Changing side chains on a minibinder for a GyrI-like domain

The target, a GyrI-like domain-containing protein from Bacteroidota: MDIIEFKEDIPAFYVEAEGFPSGVKEAHDKLHSLLSGDEDRPYYGISHNTEDRGIVYRAAAREMFPGEAQSLGCKGFLVAKGSYLAETLHHWRKEEGIIALTFQKLLHHPSIDPNGYCLEIYHPTGYVQCMVKLDDELLKIKSRI

The starting minibinder, 79 residues long: MKELEKMKKEFNKLMREFREKAKKNGNKASDEELEEFQKEMRKFFKKYSKSSDKEVKKVLGEFRRDFLMFMIAFAKLPF

Predicted structure:
Amino acid sequence: MDIIEFKEDIPAFYVEAEGFPSGVKEAHDKLHSLLSGDEDRPYYGISHNTEDRGIVYRAAAREMFPGEAQSLGCKGFLVAKGSYLAETLHHWRKEEGIIALTFQKLLHHPSIDPNGYCLEIYHPTGYVQCMVKLDDELLKIKSRI
Amino acid sequence: MKELEKMKKEFNKLMREFREKAKKNGNKASDEELEEFQKEMRKFFKKYSKSSDKEVKKVLGEFRRDFLMFMIAFAKLPF
């Protein structure tokens, strides 16, 4: 379990799931279809809780060149720079529920941003990072104790 | 403090009841069960989102994040 810092925003684009969890697979399938099954870029799962629609899930892909999102008719999203609590999983497809268990471990960190989101990064090399946005100001305060 | 403590007890009760239900099913839940739990929790969030108490609002935000992470833990994600 490590703290990872993104030094700059990461451009992505997405298909929003029609529901959670029931719409998640369909959103990813649609995204992969739009990209003709491209396996050479990072894909993301982005989740946040809303007051009016409950949990909203976005299947996303890294934008590899300017204008790509627009050319596909997709909305853009910036994966925010800053600090994330992360756990890396190399054999996640072979272990049912390992992503779920990993997020349970991340849940207890005192500096988690209460307005942040959960992020999964599916790397083309086959590993996944389970990540939660940290509040950089709370993290700085906690480190001084 | 009275509203804050009531809110905490209600949140913990909702979470505990769902965990106990899931435990009977091997720590698994169907998409339908997860969506129903989400509907119950939305009612809880809506109830307390009307509060003018600053501490209630802060802790409610923490519960929204905690609930999100909990739901991801039970969802059958394709990845």
């Amino acid at each position: 379990m490590d703290i990872i810092e993104f030094k700059e925003d990461i451009p992505a684009f997405y298909v929003e799931a029609e529901g959670f969890p029931s719409g998640v697979k369909e959103a990813h399938d649609k995204l992969h279809s739009l990209l003709s099954g491209d396996e050479d870029r990072p894909y993301y799962g982005i989740s946040h809780n809303t007051e009016d629609r409950g949990i909203v899930y976005r299947a996303a892909a890294r934008e590899m060149f300017p204008g790509e999102a627009q050319s596909l008719g997709c909305k853009g999203f910036l994966v925010a720079k800053g600090s994330y609590l992360a756990e890396t999983l190399h054999h996640w497809r072979k272990e049912e529920g390992i992503i779920a268990l990993t997020f349970q471990k991340l849940l207890h960190h005192p500096s988690i941003d209460p307005n942040g989101y959960c992020l999964e990064i599916y790397h083309p090399t086959g590993y996944v990072q389970c990540m939660v946005k940290l509040d950089d100001e709370l993290l700085k305060i906690k480190s001084r104790i | 403090m009275k509203e804050l403590e009531k809110m905490k007890k209600e949140f913990n009760k909702l979470m505990r009841e769902f965990r106990e239900k899931a435990k009977k099913n091997g720590n698994k839940a169907s998409d339908e069960e997860l969506e129903e739990f989400q509907k119950e929790m939305r009612k809880f969030f809506k109830k307390y989102s009307k509060s003018s108490d600053k501490e209630v609002k802060k802790v409610l935000g923490e519960f929204r994040r905690d609930f999100l992470m909990f739901m991801i833990a039970f969802a059958k994600l394709p990845f």

In the starting model, the binder's third helix lay across the target's S47, I55, F103 and C118. Its second helix met the target loop carrying F20 and P21, and its tail reached target H28, W92 and Y122. Every structure and binding effect described here came from computation, not measurement. Each design made one or more changes to the incumbent, the best binder up to that point.

The combination E35Q, F45I, L68A and A75G was predicted to be unfavorable for binding. No reliable pose emerged. L68 had packed against target S47, H48, I55 and C118, a span too wide for alanine, though the other changes may have shared the blame.

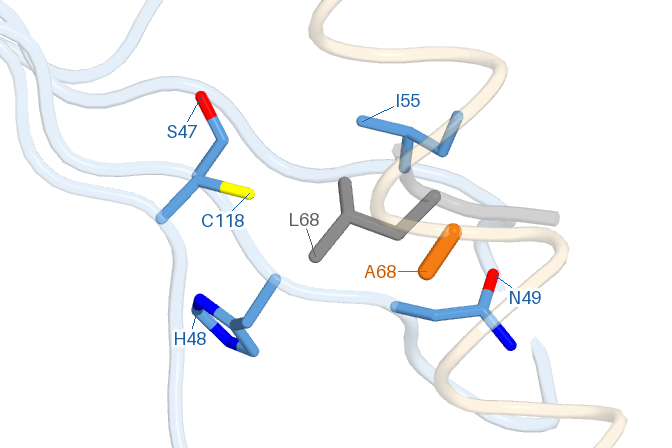
L68A near target S47, H48, I55 and C118, with the old side chain in gray, the new one in orange and target residues in blue. Only one of the repeated predictions is pictured each time, with dashes for its possible hydrogen bonds; only those that persist from model to model count as bonds in the text.

The computed consequence of F79Y was roughly preserved binding. The binder's last residue had rested on target H28, W92 and Y122. Tyrosine kept an aromatic ring, but its placement was uncertain, and the starting design remained the incumbent.

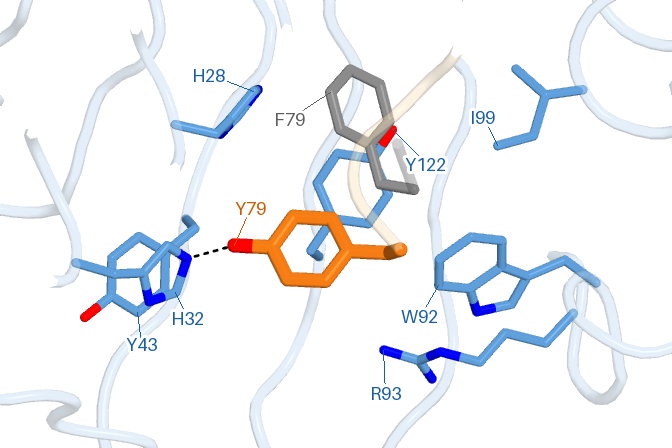
F79Y near target H28, W92 and Y122.

With E35Y, I72N, A75L and P78Q, the binder was expected to bind less strongly. The complex was poorly defined. E35 had hydrogen-bonded to target S22, and I72 had touched target F103 and C118, nonpolar neighbors that offer little to asparagine's amide.

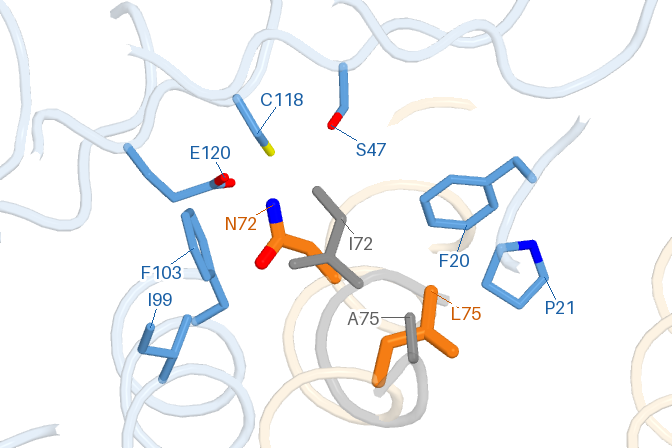
I72N and A75L laid onto the incumbent's pose, near target F20, P21 and F103.

In the R42Y, R65G, A73L and L77Y variant, the modelled hold on the target was weaker. Its binding geometry was unresolved. Glycine removed the side chain that had hydrogen-bonded to the backbone of target I112, and it also tends to destabilize helices; either could have contributed.

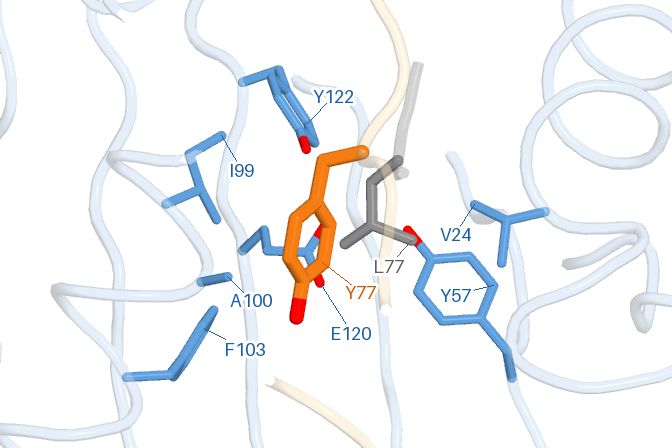
L77Y near target V24, Y57 and E120.

A75D alone was predicted to be unfavorable for binding. Alanine had nestled against target F20 and P21. No dependable pose was found for aspartate, but a larger, charged group probably suited this nonpolar spot poorly.

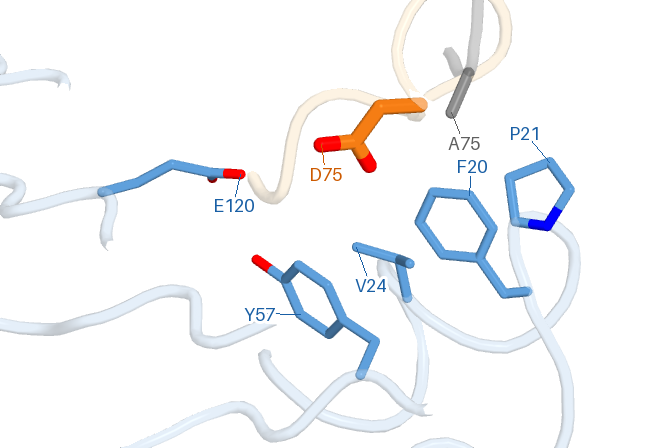
A75D near target F20, P21 and V24.

The expected consequence of D31E, D66N, A73L and A75S was weakened binding. Both alanines had made close contacts, A73 with target A100 and Q104, and A75 with target F20 and P21. Added bulk or polarity may have disturbed them, though the model was too uncertain to tell.

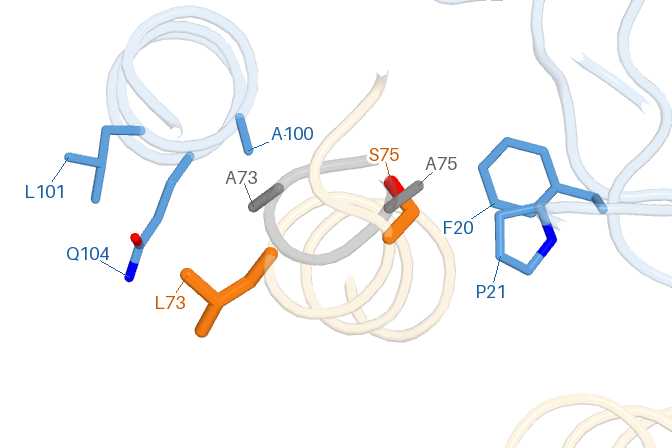
A75S and A73L near target F20, P21, A100 and Q104.

Given R65G, M71K, F74M and A75P, the binder was predicted to bind less strongly. It had no convincing placement. Lysine brought a charge where M71 had packed on target F20 and I55, while glycine and proline could have unsettled the third helix.

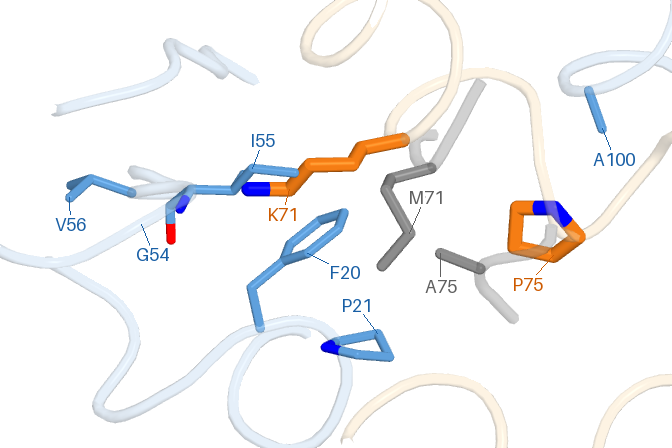
M71K and A75P laid onto the incumbent's pose, near target F20, P21 and I55.

In the F79H variant, the computed hold was about the same. Histidine kept the contact with target W92, exchanged H28 and Y122 for R93, and hydrogen-bonded to R93 through its backbone. Elsewhere, contacts with target F20, G54 and E51 were lost. The tail seemed able to accommodate different rings, and the incumbent stood.

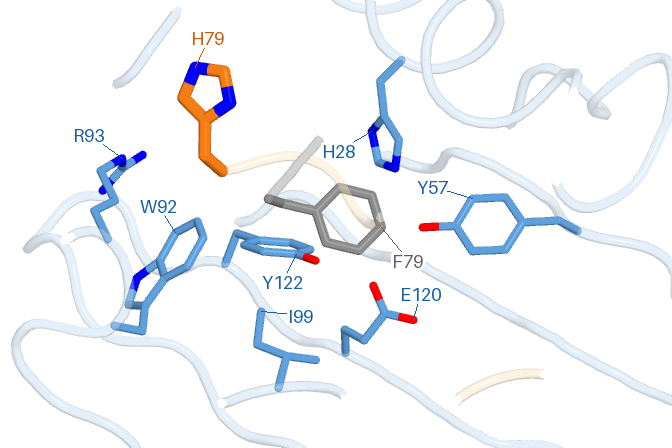
F79H near target H28, W92, R93 and Y122.

Together, S49G, L68D, M69L and L77M were unfavorable for predicted binding. L68 and M69 had formed the middle of the interface, with M69 against target F103, L106, L107, C118 and V132. Burying aspartate at binder position 68 would likely have been costly, but no trustworthy pose was available to show it.

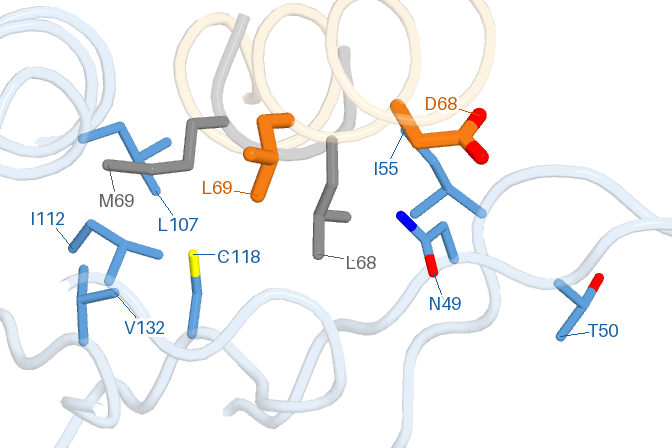
L68D and M69L near target I55, L107, C118 and V132.

The modelled consequence of D31R, E35A, L68E and F79M was weakened binding. The pose was again uncertain. This design put an acid at position 68, and also gave up E35's hydrogen bonds to target S22 and the terminal ring, so the cause could not be isolated.

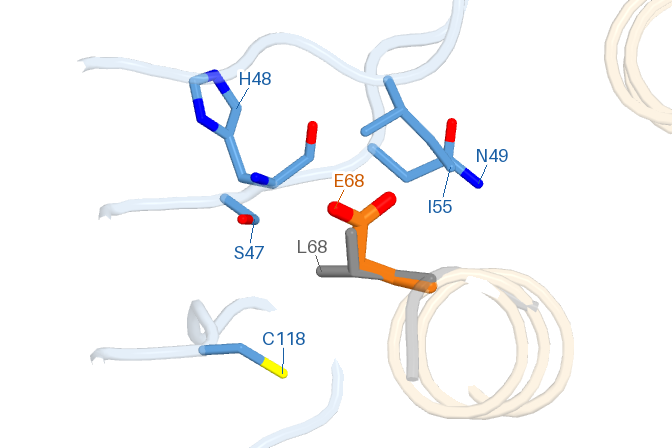
L68E laid onto the incumbent's pose, near target S47, I55 and C118.

With I72M, the binder was predicted to bind more strongly. Isoleucine had touched target S47, F103 and C118; methionine lay against F20 and F103. Its longer, flexible chain may have bridged these aromatic rings better, and methionine is also more at home in a helix. The gain came although binder D31 and E35 lost their packing on the target's F20–P21 loop. This design became the incumbent.

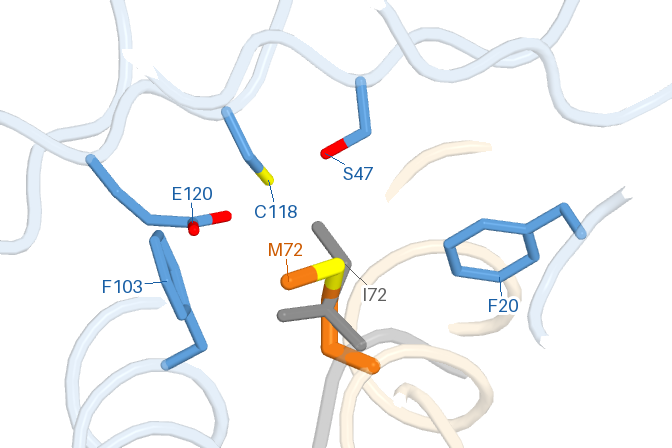
I72M near target F20, S47, F103 and C118.

In the R64L, M71W, M72L and A75V variant, the expected hold was much weaker. Both methionines had packed on target F20, and A75 had grazed it. Bulkier or branched replacements may have crowded that ring, although no clear pose supported this reading.

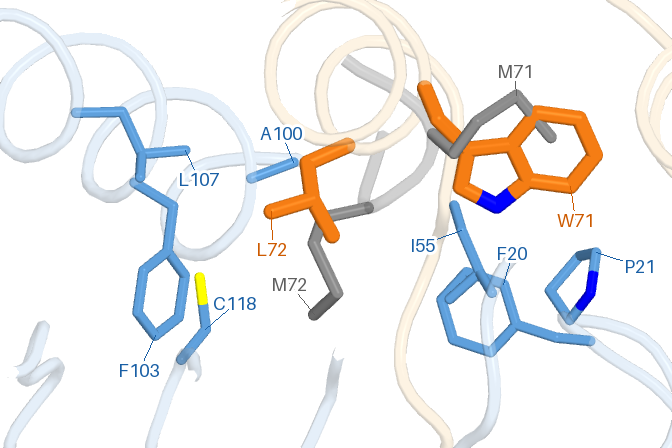
M72L and M71W near target F20, I55 and F103.

The set Q38F, F45T, L68M and F79I was computed to be highly unfavorable for binding. The binder could not be placed reliably. Phenylalanine could not repeat Q38's hydrogen bond to the backbone of target F20, and isoleucine offered no ring to target W92 and Y122.

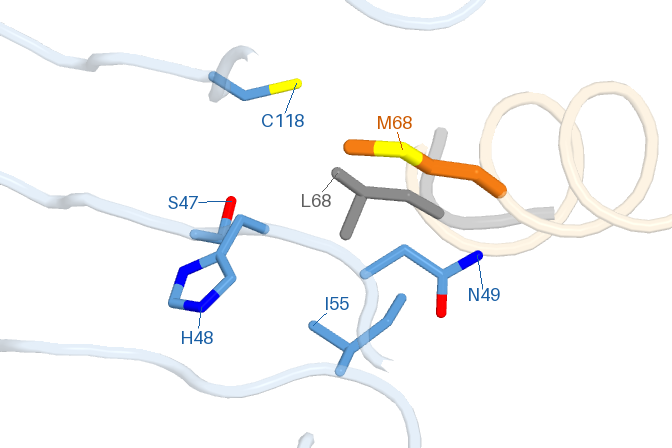
L68M near target S47, H48, I55 and C118.

The predicted consequence of Q38W, D66Y, M71F and F79V was greatly weakened binding. This design also lacked a well-defined pose. Like the previous one, it replaced both Q38 and the terminal ring, which cast suspicion on those changes without separating them.

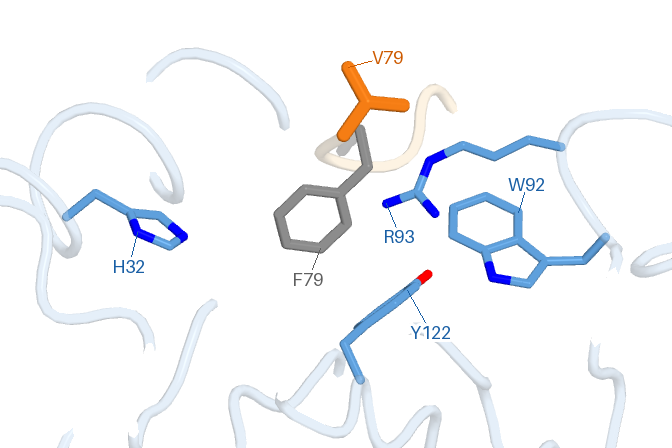
F79V near target W92, R93 and Y122.

Carrying R64F, L68W, M69A and L77I, the binder was expected to bind far more strongly. Tryptophan retained leucine's contacts with target S47, H48, I55 and C118, reached L107, and added a hydrogen bond to S47, which its ring NH can supply and leucine cannot. Alanine at 69 touched target F103 and Q104 in place of methionine's L107, C118 and V132, perhaps making room for the tryptophan. F64 packed on target N49 and I55, where arginine had only brushed N49 and P114, and position 77 moved from target I99 to W92 and Y122.

The binder also shifted: D66 gained a hydrogen bond to target H108, R65 met L107, and M72 left F20. No single change could take the credit, and all four passed into the new incumbent alongside M72.

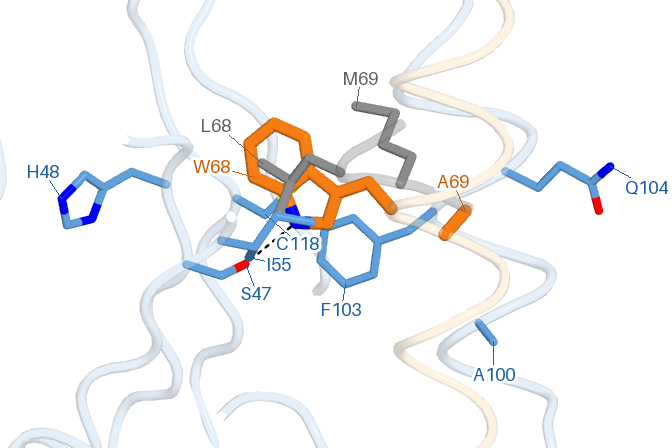
L68W and M69A near target S47, I55, F103, Q104 and C118.

In the R42L, D66N, A69V and F79H variant, the modelled hold was far weaker. No firm pose was obtained. Asparagine removed the charge from the partner of target H108, and valine added bulk against target F103 and Q104. F79H had been tolerated alone, but before the shift.

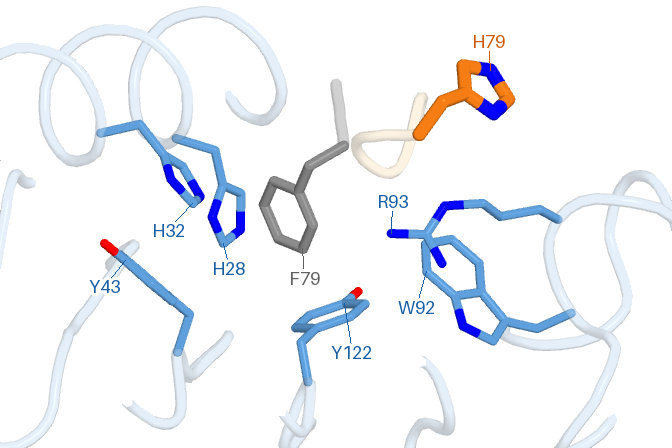
F79H near target H28, H32 and Y122.

The changes L34V, D66E, A75S and F79Y were predicted to be unfavorable for binding. V34 and S75 kept their respective contacts with target P21 and V24, and Y79 added hydrogen bonds to target H28 and H32. However, E66 no longer held target H108, and W68 lost target L107. Those losses may have outweighed the additions at the tail.

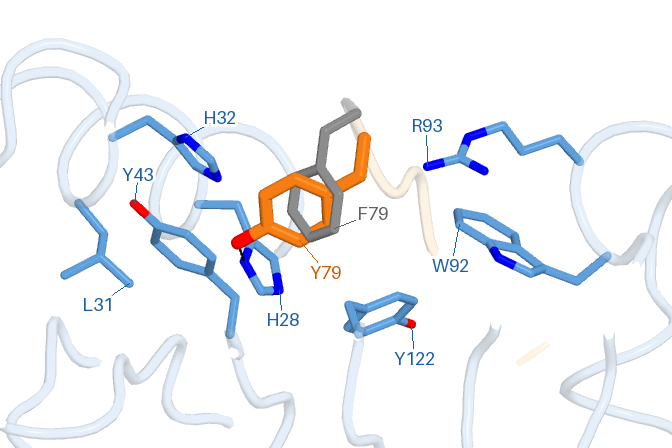
F79Y near target H28, H32, Y43, W92 and Y122.

The computed consequence of L34Q, R42Y, R65E and K76M was greatly weakened binding. The arrangement of the complex was uncertain. L34 had packed on target P21 and K76 on target K25, while R65 had hydrogen-bonded to the backbone of target L107, a bond for which glutamate has no side-chain donor.

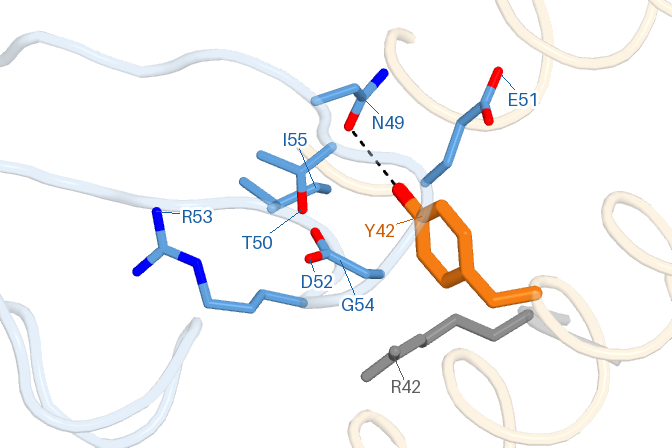
R42Y near target R53 and G54.

The best design overall combined I72M with R64F, L68W, M69A and L77I. It had a confidently modelled interface and was predicted to bind far better than the start.

Its sequence: MKELEKMKKEFNKLMREFREKAKKNGNKASDEELEEFQKEMRKFFKKYSKSSDKEVKKVLGEFFRDFWAFMMAFAKIPF

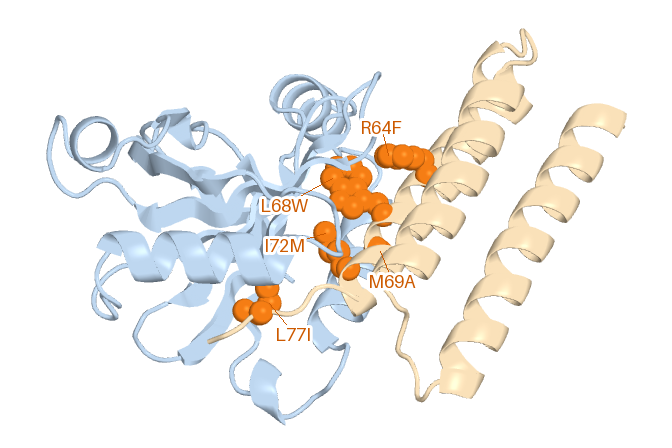
The final complex, with the target in pale blue, the binder in pale orange and the side chains that differ from the start as orange spheres.

For this target, the predictions favored a largely nonpolar face on the binder's third helix. At its center were tryptophan at 68, covering target I55, L107 and C118 while hydrogen-bonding to S47, and a small alanine at 69. Phenylalanines at 64 and 67 met target I55. Methionine at 71 lay on target F20 and P21, and methionine at 72, the only improvement shown in isolation, on target A100, F103 and C118. In the tail, the predictions favored alanine at 75, isoleucine at 77 against target W92 and Y122, and a ring at 79. Around the edge, binder Q38, R65 and D66 hydrogen-bonded to the target's F20 backbone, L107 backbone and H108, respectively.

The clearest thing to avoid was aspartate at 75. Designs with acids at 68, polar or charged residues at 71 or 72, no ring at 79, or replacements for Q38, R65 or D66 were also predicted to bind less well, although each of those changes came with others.